# Notes on a Minibinder for Citrate Lyase Acyl Carrier Protein

The target is citrate lyase acyl carrier protein from Bacillota, and the binder is a helical minibinder of 89 residues.

Target sequence: MEIINQSTSGTLESSDIQIILGPNKQGIDIDIRSSVQKQFGEHIDMLIRKILSDKMIEHAKVLVVDNGALDCTIRARMETAIYRSIEGNQRVEWGVIK

Starting design, the first incumbent: MSEAEKELEELIEELVNSPKFTGKKAVKVLKKAKKKGISAKKAQRIIRKIGRKYRKSPKAAKRLAAVVLAAIAVYELDPNVLEALEAQA

Backbone model:
Amino acid sequence: MEIINQSTSGTLESSDIQIILGPNKQGIDIDIRSSVQKQFGEHIDMLIRKILSDKMIEHAKVLVVDNGALDCTIRARMETAIYRSIEGNQRVEWGVIK
Amino acid sequence: MSEAEKELEELIEELVNSPKFTGKKAVKVLKKAKKKGISAKKAQRIIRKIGRKYRKSPKAAKRLAAVVLAAIAVYELDPNVLEALEAQA
């Protein structure tokens, strides 16, 4: 699976996570800013890498702003960004942000 | 909490604990909630309440992630998320 378009998912609200996903030339680059970074930054990184690996994504740039999201929210927002970023269709961009 | 919101919470919890969970069932539950006037914000709060209750269950966490996806598909009218979620069945 290839990341073709930049996409976003989620919000900056409490208990939510915002994800910006884009293509990358080499490997997986993840940048995480979390309100609980010292305690959970490594966990969020590991979860995102697992989700990308499970979908056979080898090239992605991921920017993350977390405000205390539960694992189910992190997974859902990451998957949403992935689903919005595949295909060469510009329609993905209009459904990303609330 | 309204009667519709209590019903949504019960349906989600029942679905998460069901032996036959599917993404299609999650979509049906969230469509019913939207038709009854439950906002996206209230639906997400209910899902998080259940998520905190089942925070130690990996199985429940995966199912609740599908419930969050269903809410995104239904309330944001996202065809990519809807298609992906229904293909999981």

All structures and binding outcomes below come from computation; none was measured in a laboratory.

Design 1. The replacement is Lys41→Phe, in the binder's helix 3. Lys41 makes only a slight contact with the target's Glu13. The modelled interface deteriorates, so the incumbent stays. The model cannot place the new complex reliably, which leaves no new contacts to read. A likely reason is charge: lysine is positive and suits an acidic neighbour, while phenylalanine has no charge to offer Glu13.

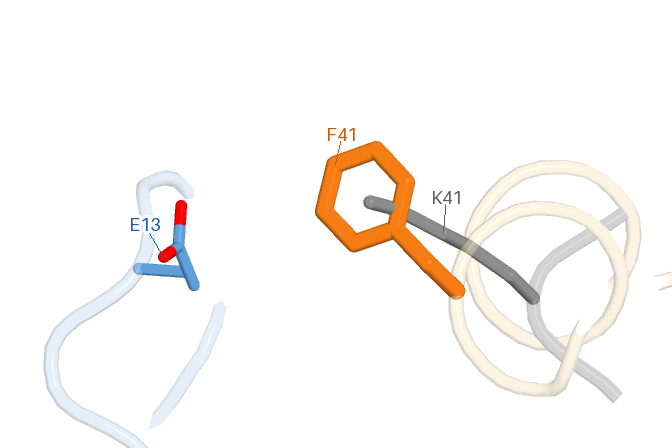
Lys41→Phe, with the old side chain in gray, the new one in orange and the target's Glu13 in blue. The close-ups each come from a single predicted structure, whose polar contacts are dashed; the text goes by what most predictions agree on, which may be fewer bonds.

Design 2. Three replacements come together: Leu64→Met in helix 4, Asp78→Glu in the loop before helix 5, and Gln88→Met near the C-terminus. In the incumbent, Leu64 rests against the target's Cys72, Asp78 forms a salt bridge with its Arg84, and Gln88 lightly meets its Glu79 and Tyr83. This design is predicted to bind much worse and is dropped. Its pose is too uncertain to show what the new residues touch. Two of the three replacements are conservative, one keeping a greasy side chain and one a negative charge, so the contacts don't explain the size of the drop.

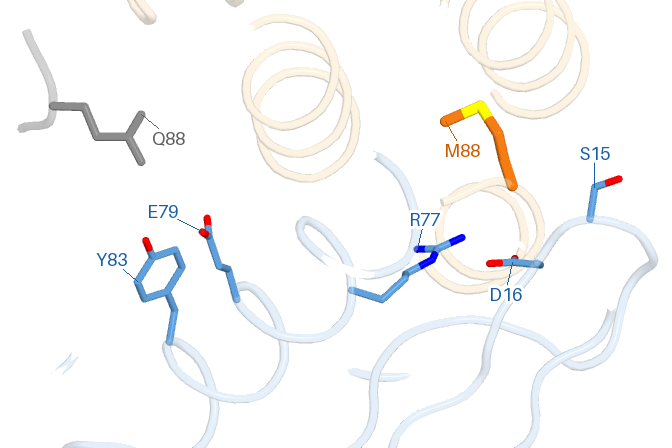
Gln88→Met, laid onto the earlier design's pose, near the target's Glu79 and Tyr83.

Design 3. Arg52→Lys in helix 3 is paired with Asn80→His in helix 5. Arg52 lies against the target's Leu70, and Asn80 against its Tyr83. Together the replacements are predicted to weaken binding, and the incumbent is kept. Here the new contacts can be read: Lys52 still covers Leu70, but His80 turns from Tyr83 to the target's Glu87. Losing the Tyr83 contact may be part of the cost, though the pair cannot be separated.

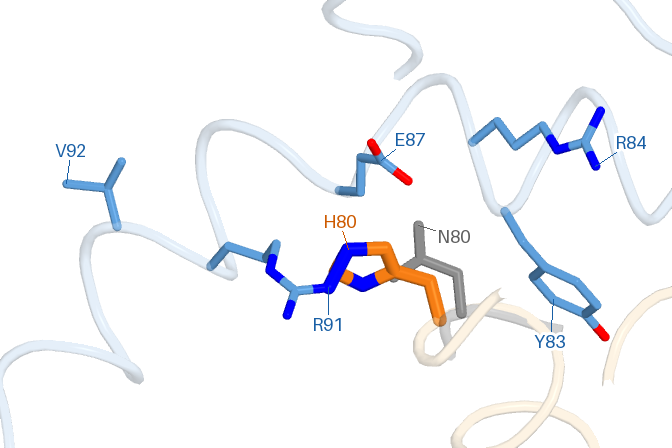
Asn80→His, with the target's Tyr83 and Glu87 among the residues drawn.

Design 4. The replacements are Glu76→Phe in helix 4, with Asn80→Val and Val81→Thr in helix 5. Glu76 holds the target's Arg84 in a salt bridge, Asn80 touches Tyr83, and Val81 touches Thr80. The modelled interaction gets far weaker, and nothing is carried forward. No dependable pose emerges. Phenylalanine cannot form a salt bridge with Arg84, which probably hurts, but three changes at once leave the blame undivided.

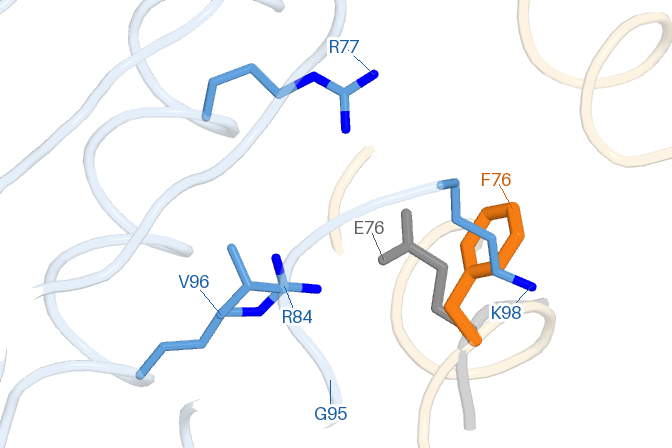
Glu76→Phe, laid onto the earlier design's pose, near the target's Arg77 and Arg84.

Design 5. A single replacement, Ala65→Gly, falls in the middle of helix 4. The small methyl side chain of Ala65 sits against the target's Cys72 and Arg75. Removing it is predicted to diminish binding severely, so the incumbent remains. The model no longer settles on a clear arrangement. Glycine has no side chain to fill this spot, which is the likeliest reason, and here no other edit confuses the reading.

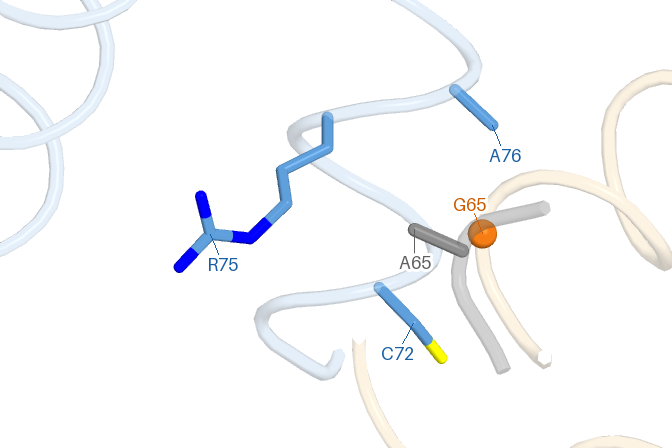
Ala65→Gly, beside the target's Cys72, Arg75 and Ala76.

Design 6. Ile72→Met is another lone replacement in helix 4. Ile72 presses against the target's Thr80. The modelled interface deteriorates sharply, and isoleucine is retained. The new complex has no trustworthy pose. Both side chains are hydrophobic and of similar size, so polarity cannot account for the result, and the contacts offer no further explanation.

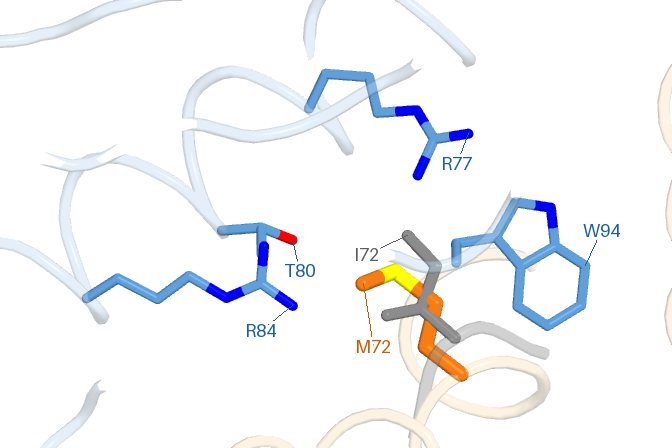
Ile72→Met, with the target's Arg77, Thr80 and Arg84 among the residues drawn.

Design 7. Position 72 changes again, now Ile72→Thr, together with Glu76→Asp one helical turn further along helix 4. The old pair supplies the contact with the target's Thr80 and the salt bridge with its Arg84. This design is predicted to bind far worse than the incumbent, which stands. The modelled placement is again unreliable. Threonine is smaller and more polar than isoleucine, a plausible loss; aspartate keeps the charge on a shorter side chain, and its share is unknown.

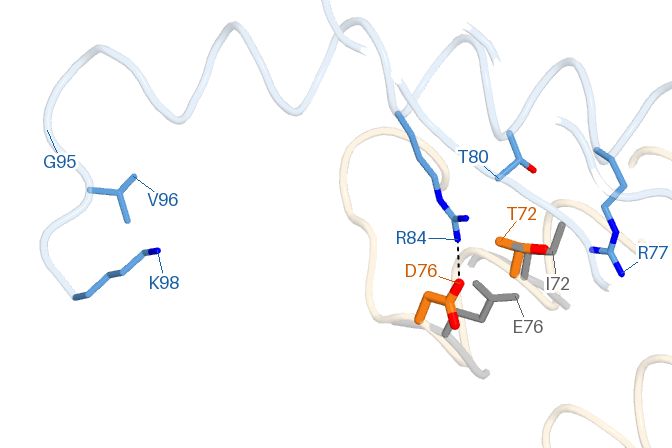
Ile72→Thr and Glu76→Asp, near the target's Thr80 and Arg84.

Design 8. Glu14→Lys in helix 1 accompanies Ala65→Lys in helix 4. Glu14 has no lasting contact with the target, whereas Ala65 touches Cys72 and Arg75. Binding is predicted to weaken greatly, and both replacements are discarded. The model gives no firm position for either lysine. One possible reason is that Lys65 brings a positive charge towards the target's Arg75, which is also positive.

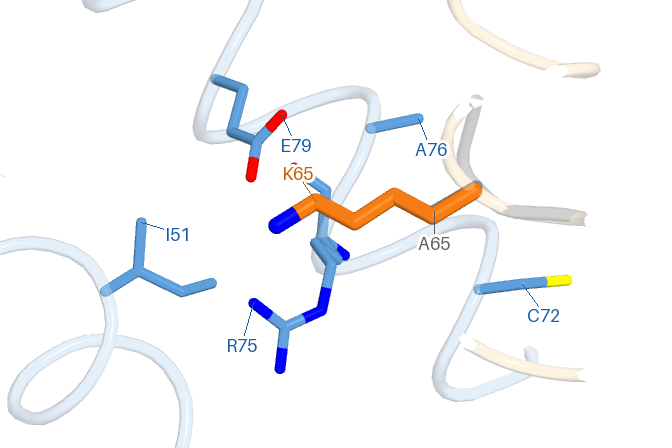
Ala65→Lys, laid onto the earlier design's pose, near the target's Cys72 and Arg75.

Design 9. This one combines Lys41→Val in helix 3 with Leu69→Phe and Glu76→Asp in helix 4. Lys41 lightly touches the target's Glu13, Leu69 covers its Ala76, and Glu76 pairs with its Arg84. The modelled interface is much poorer than the incumbent's, so the incumbent goes on unchanged. No new contact can be trusted. Valine, being uncharged, gives up any attraction to Glu13, but that contact was slight and the contributions of the other two remain unresolved.

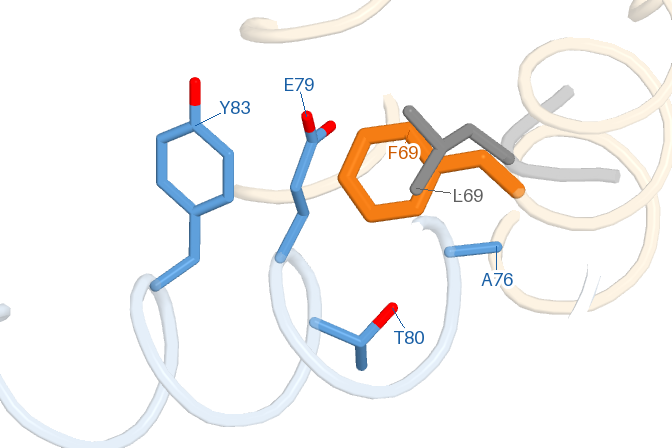
Leu69→Phe, near the target's Ala76, Glu79, Thr80 and Tyr83.

Design 10. Arg48→Gln in helix 3 joins Glu76→Ser in helix 4. Arg48 lies on the target's Ser15, and Glu76 keeps its salt bridge with Arg84. Predicted binding drops heavily, and the incumbent holds its place. The resulting pose is unclear. Serine carries no charge and so cannot replace the salt bridge, a likely part of the loss; the effect of Gln48 cannot be isolated.

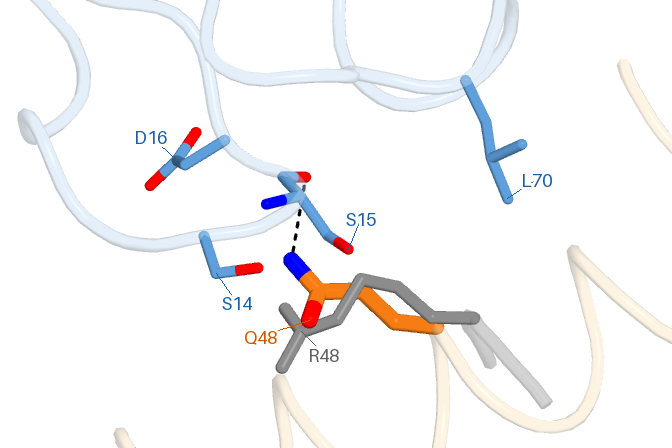
Arg48→Gln, with the target's Ser15, Asp16 and Leu70 among the residues drawn.

Design 11. Ile72→Met returns, this time with Glu76→Val, both in helix 4. The residues replaced are the ones that meet the target's Thr80 and Arg84. The modelled interaction is far weaker, and neither replacement is kept. Once more the model commits to no pose. Met72 alone already gave a large predicted loss, so this design says little about Val76, beyond the fact that valine has no charge for Arg84.

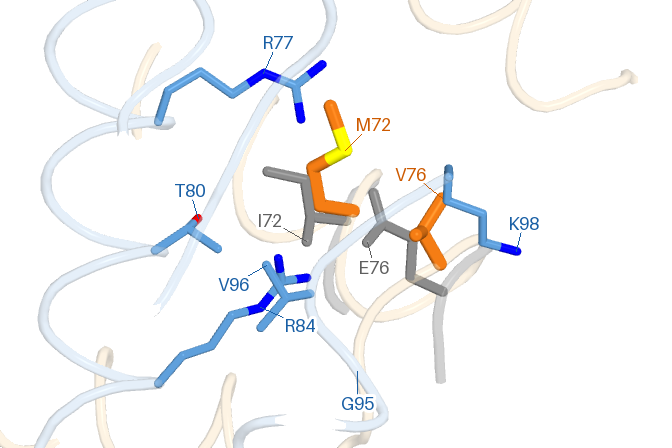
Ile72→Met and Glu76→Val, laid onto the earlier design's pose, near the target's Thr80 and Arg84.

Design 12. Three hydrophobic residues of helix 4 are exchanged for others: Ala61→Val, Leu64→Phe and Ile72→Val. Ala61 grazes the target's Cys72, Leu64 sits firmly on the same cysteine, and Ile72 touches Thr80. The set is predicted to diminish binding by a wide margin, leaving the incumbent as it was. The pose cannot be relied on. All three positions stay hydrophobic, so polarity is not the problem; altered side-chain size may be, but which position matters is unknown.

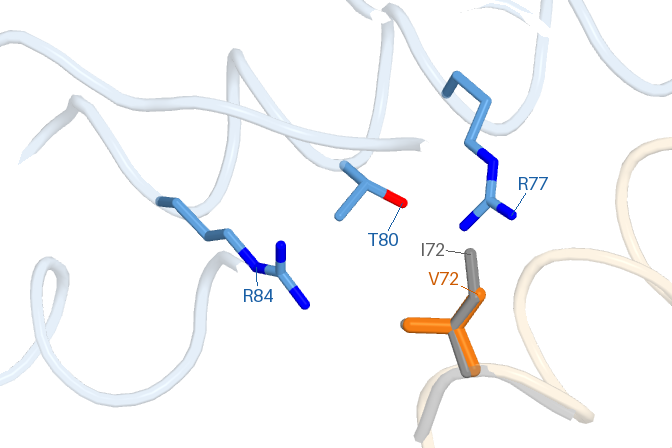
Ile72→Val, laid onto the earlier design's pose, near the target's Arg77, Thr80 and Arg84.

Design 13. Val81→Thr, seen earlier within a trio, is now tried alone in helix 5. Val81 rests on the target's Thr80. The modelled interface becomes far worse, and valine stays. No confident contacts replace the old one. Valine and threonine are close in size, so the likely difference is polarity: threonine's hydroxyl makes it less suited to a hydrophobic contact.

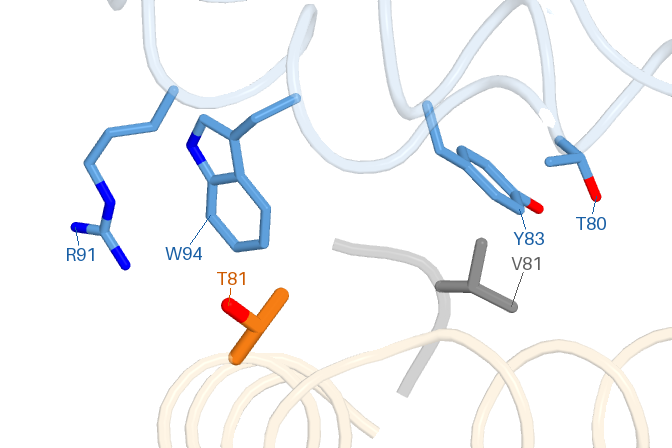
Val81→Thr, laid onto the earlier design's pose, with the target's Thr80, Tyr83 and Trp94 among the residues drawn.

Design 14. Helix 4 receives Leu69→Lys and Glu76→Asn. Leu69 covers the target's Ala76, and Glu76 pairs with Arg84. Together they are predicted to bind much worse, and the incumbent survives. The model finds no steady arrangement. A charged lysine is a poor match for the small, nonpolar Ala76, which may contribute, although the loss of negative charge at position 76 is mixed in.

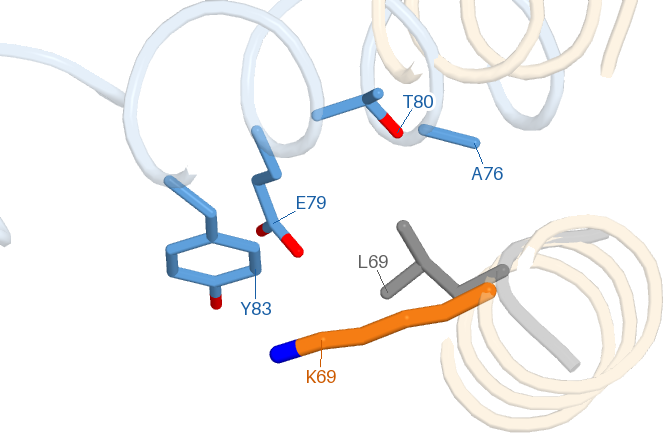
Leu69→Lys, laid onto the earlier design's pose, near the target's Ala76, Glu79, Thr80 and Tyr83.

Design 15. The replacements are Lys62→Glu and Ala65→Phe in helix 4, and Asn80→Lys in helix 5. Lys62 only brushes the target's Arg75, Ala65 touches Cys72 and Arg75, and Asn80 touches Tyr83. Predicted binding strengthens greatly, and this design becomes the incumbent with all three replacements. The binder shifts on the target. Phe65 now reaches Arg75, Ala76, Glu79, Gly95 and Val96; Glu62 lightly meets Ile97, and Lys80 keeps Tyr83. Elsewhere Lys41 settles on Glu13, Leu69 on Trp94 and Ile72 on Ala76, while Arg52 loses Leu70, Val81 loses Thr80 and Ala84 loses Tyr83. The large aromatic ring probably helps by covering more surface, but no variant isolates it.

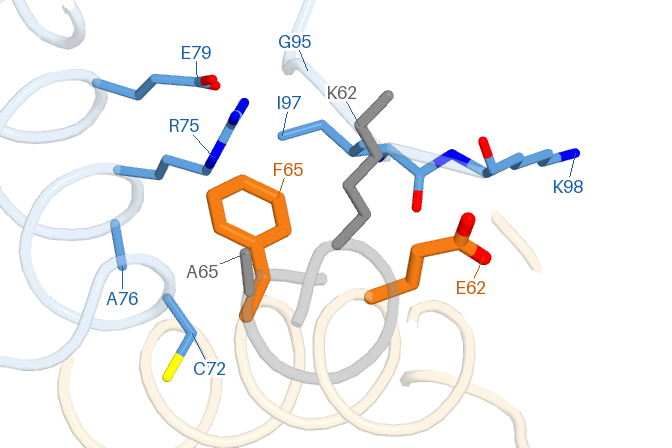
Ala65→Phe and Lys62→Glu, with the target's Arg75, Ala76, Glu79, Gly95 and Ile97 among the residues drawn.

Design 16. Ala84→Thr is a single replacement in helix 5. After the shift, Ala84 lies against the target's Trp94. The modelled interface deteriorates badly, so alanine is kept. Thr84 has no lasting contact with the target, and new contacts from Arg48 to Asp16 and from Leu69 to Ile97 do not make up for it. Threonine is larger and more polar than alanine, which may suit the space beside Trp94 less well.

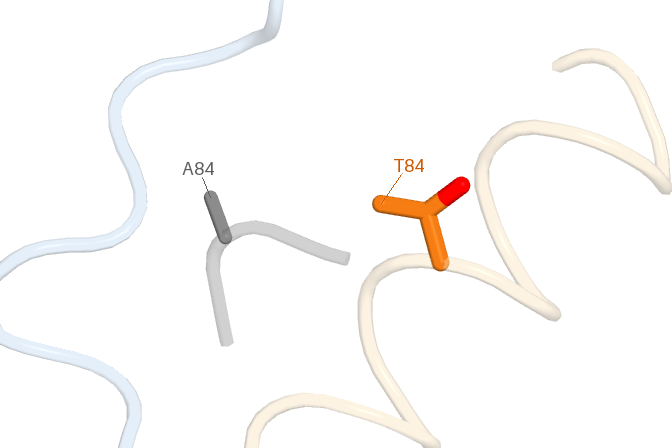
Ala84→Thr, with the old binder laid onto the new pose and no target residue close enough to be drawn.

Design 17. Arg48→Asp reverses the charge at a position in helix 3. Arg48 touches the target's Ser15 and Leu70, and its side chain hydrogen-bonds to the backbone of Gly68. The replacement is predicted to boost binding, and Asp48 enters the incumbent. Asp48 still touches Ser15 and Leu70 and adds a hydrogen bond to Ser15. The binder's Arg52 now hydrogen-bonds to the Gly68 backbone and covers Leu70. The shorter side chain may leave Arg52 room to take over that role.

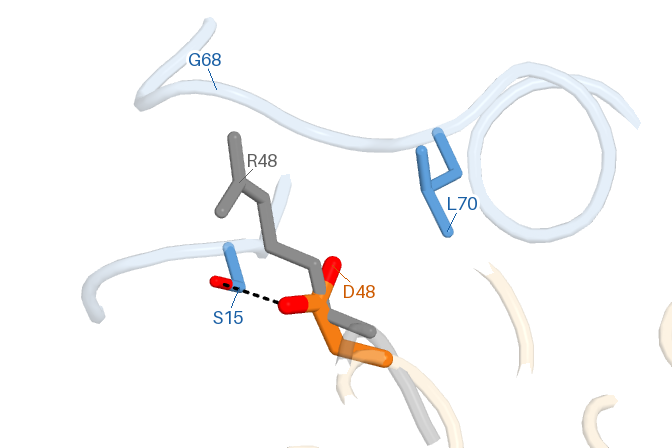
Arg48→Asp, beside the target's Ser15, Gly68 and Leu70.

Design 18. Arg45→Lys in helix 3 is combined with Val81→Ile in helix 5. Arg45 has no steady target contact, and Val81 touches Tyr83. The modelled interaction gets stronger, making this pair part of the incumbent. Lys45 just meets the target's Ser14, while Ile81 spans Thr80, Tyr83 and Trp94. Gln44 also gains a hydrogen bond to the backbone of Ser15, though Glu62 loses a salt bridge with Arg75 and Ile72 loses Ala76. Isoleucine's extra bulk is a reasonable explanation, with the caveat that the two edits were not tested apart.

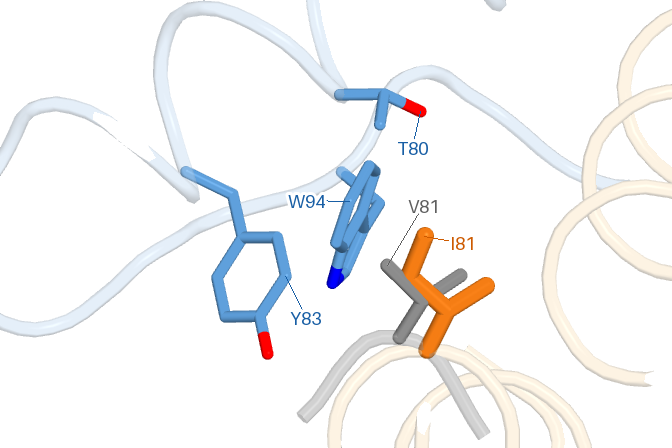
Val81→Ile, beside the target's Thr80, Tyr83 and Trp94.

Design 19. The replacements are Lys45→Gln in helix 3, Arg63→Pro in helix 4 and Asp78→Asn in the loop. Lys45 lightly touches Ser14; Arg63 hydrogen-bonds to the backbone of the target's Lys98; Asp78 contacts and hydrogen-bonds to Tyr83 and forms a salt bridge with Arg84. Binding is predicted to be far worse, and the incumbent is unchanged. None of the three new residues holds a steady contact, and the pose shifts. Lys41 loses Glu13, and Gln44 loses its hydrogen bonds to Ser15 and Thr73. Arg52 gains a hydrogen bond to Ser15, Glu62 regains Arg75 and Val68 reaches Cys72, without compensating. Neutral Asn78 cannot keep the salt bridge, a probable part of the loss.

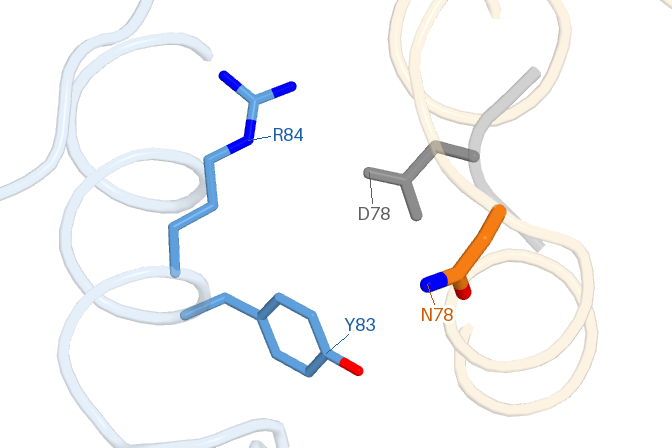
Asp78→Asn, beside the target's Tyr83 and Arg84.

The best design overall is the incumbent set by design 18, predicted to bind far better than the start: MSEAEKELEELIEELVNSPKFTGKKAVKVLKKAKKKGISAKKAQKIIDKIGRKYRKSPKAAERLFAVVLAAIAVYELDPKILEALEAQA

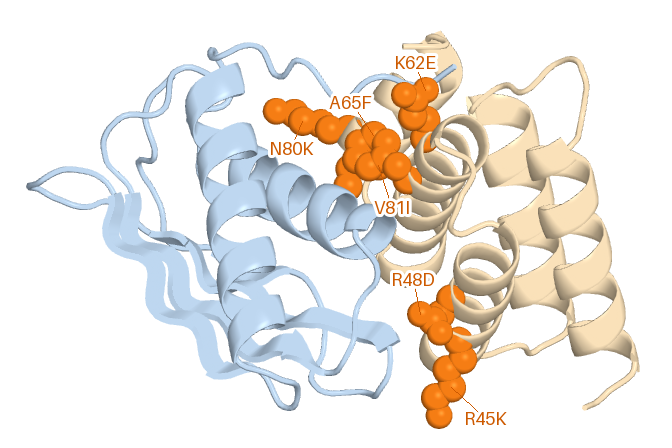
The whole final complex, with the target in pale blue, the binder in pale orange and the side chains that differ from the start as orange spheres.

What does this target want from a binder? The predictions favor a hydrophobic strip along helix 4, continued by helix 5. Position 65 favors a large aromatic: Phe came with the biggest gain, though in a trio, while Gly alone was costly. Position 72 favors isoleucine, since even Met alone was a large loss. Leucine is the safer choice at 64 and 69, on evidence from combined edits only. Position 81 wants an aliphatic side chain, with Ile looking better than Val and Thr poor on its own. Position 84, beside the target's Trp94, favors small alanine over threonine.

Charge matters around this strip. Glu76 bridges the target's Arg77 and Arg84 in the final model, and every design that replaced it fell far behind, though never as a lone edit. Asp78 also pairs with Arg84, and both designs that changed it lost heavily, again in company. Lys41 suits Glu13, and hydrophobic replacements there did not help.

On helix 3, Asp48 is favored by a clean single test, alongside Arg52 and Gln44, which reach the Gly68 and Ser15 backbones. Lys80 keeps contact with Tyr83, but its own value is untested. The predictions advise against polar replacements in the hydrophobic strip, against removing negative charge near Arg84, and against assuming that a similar side chain will serve equally well.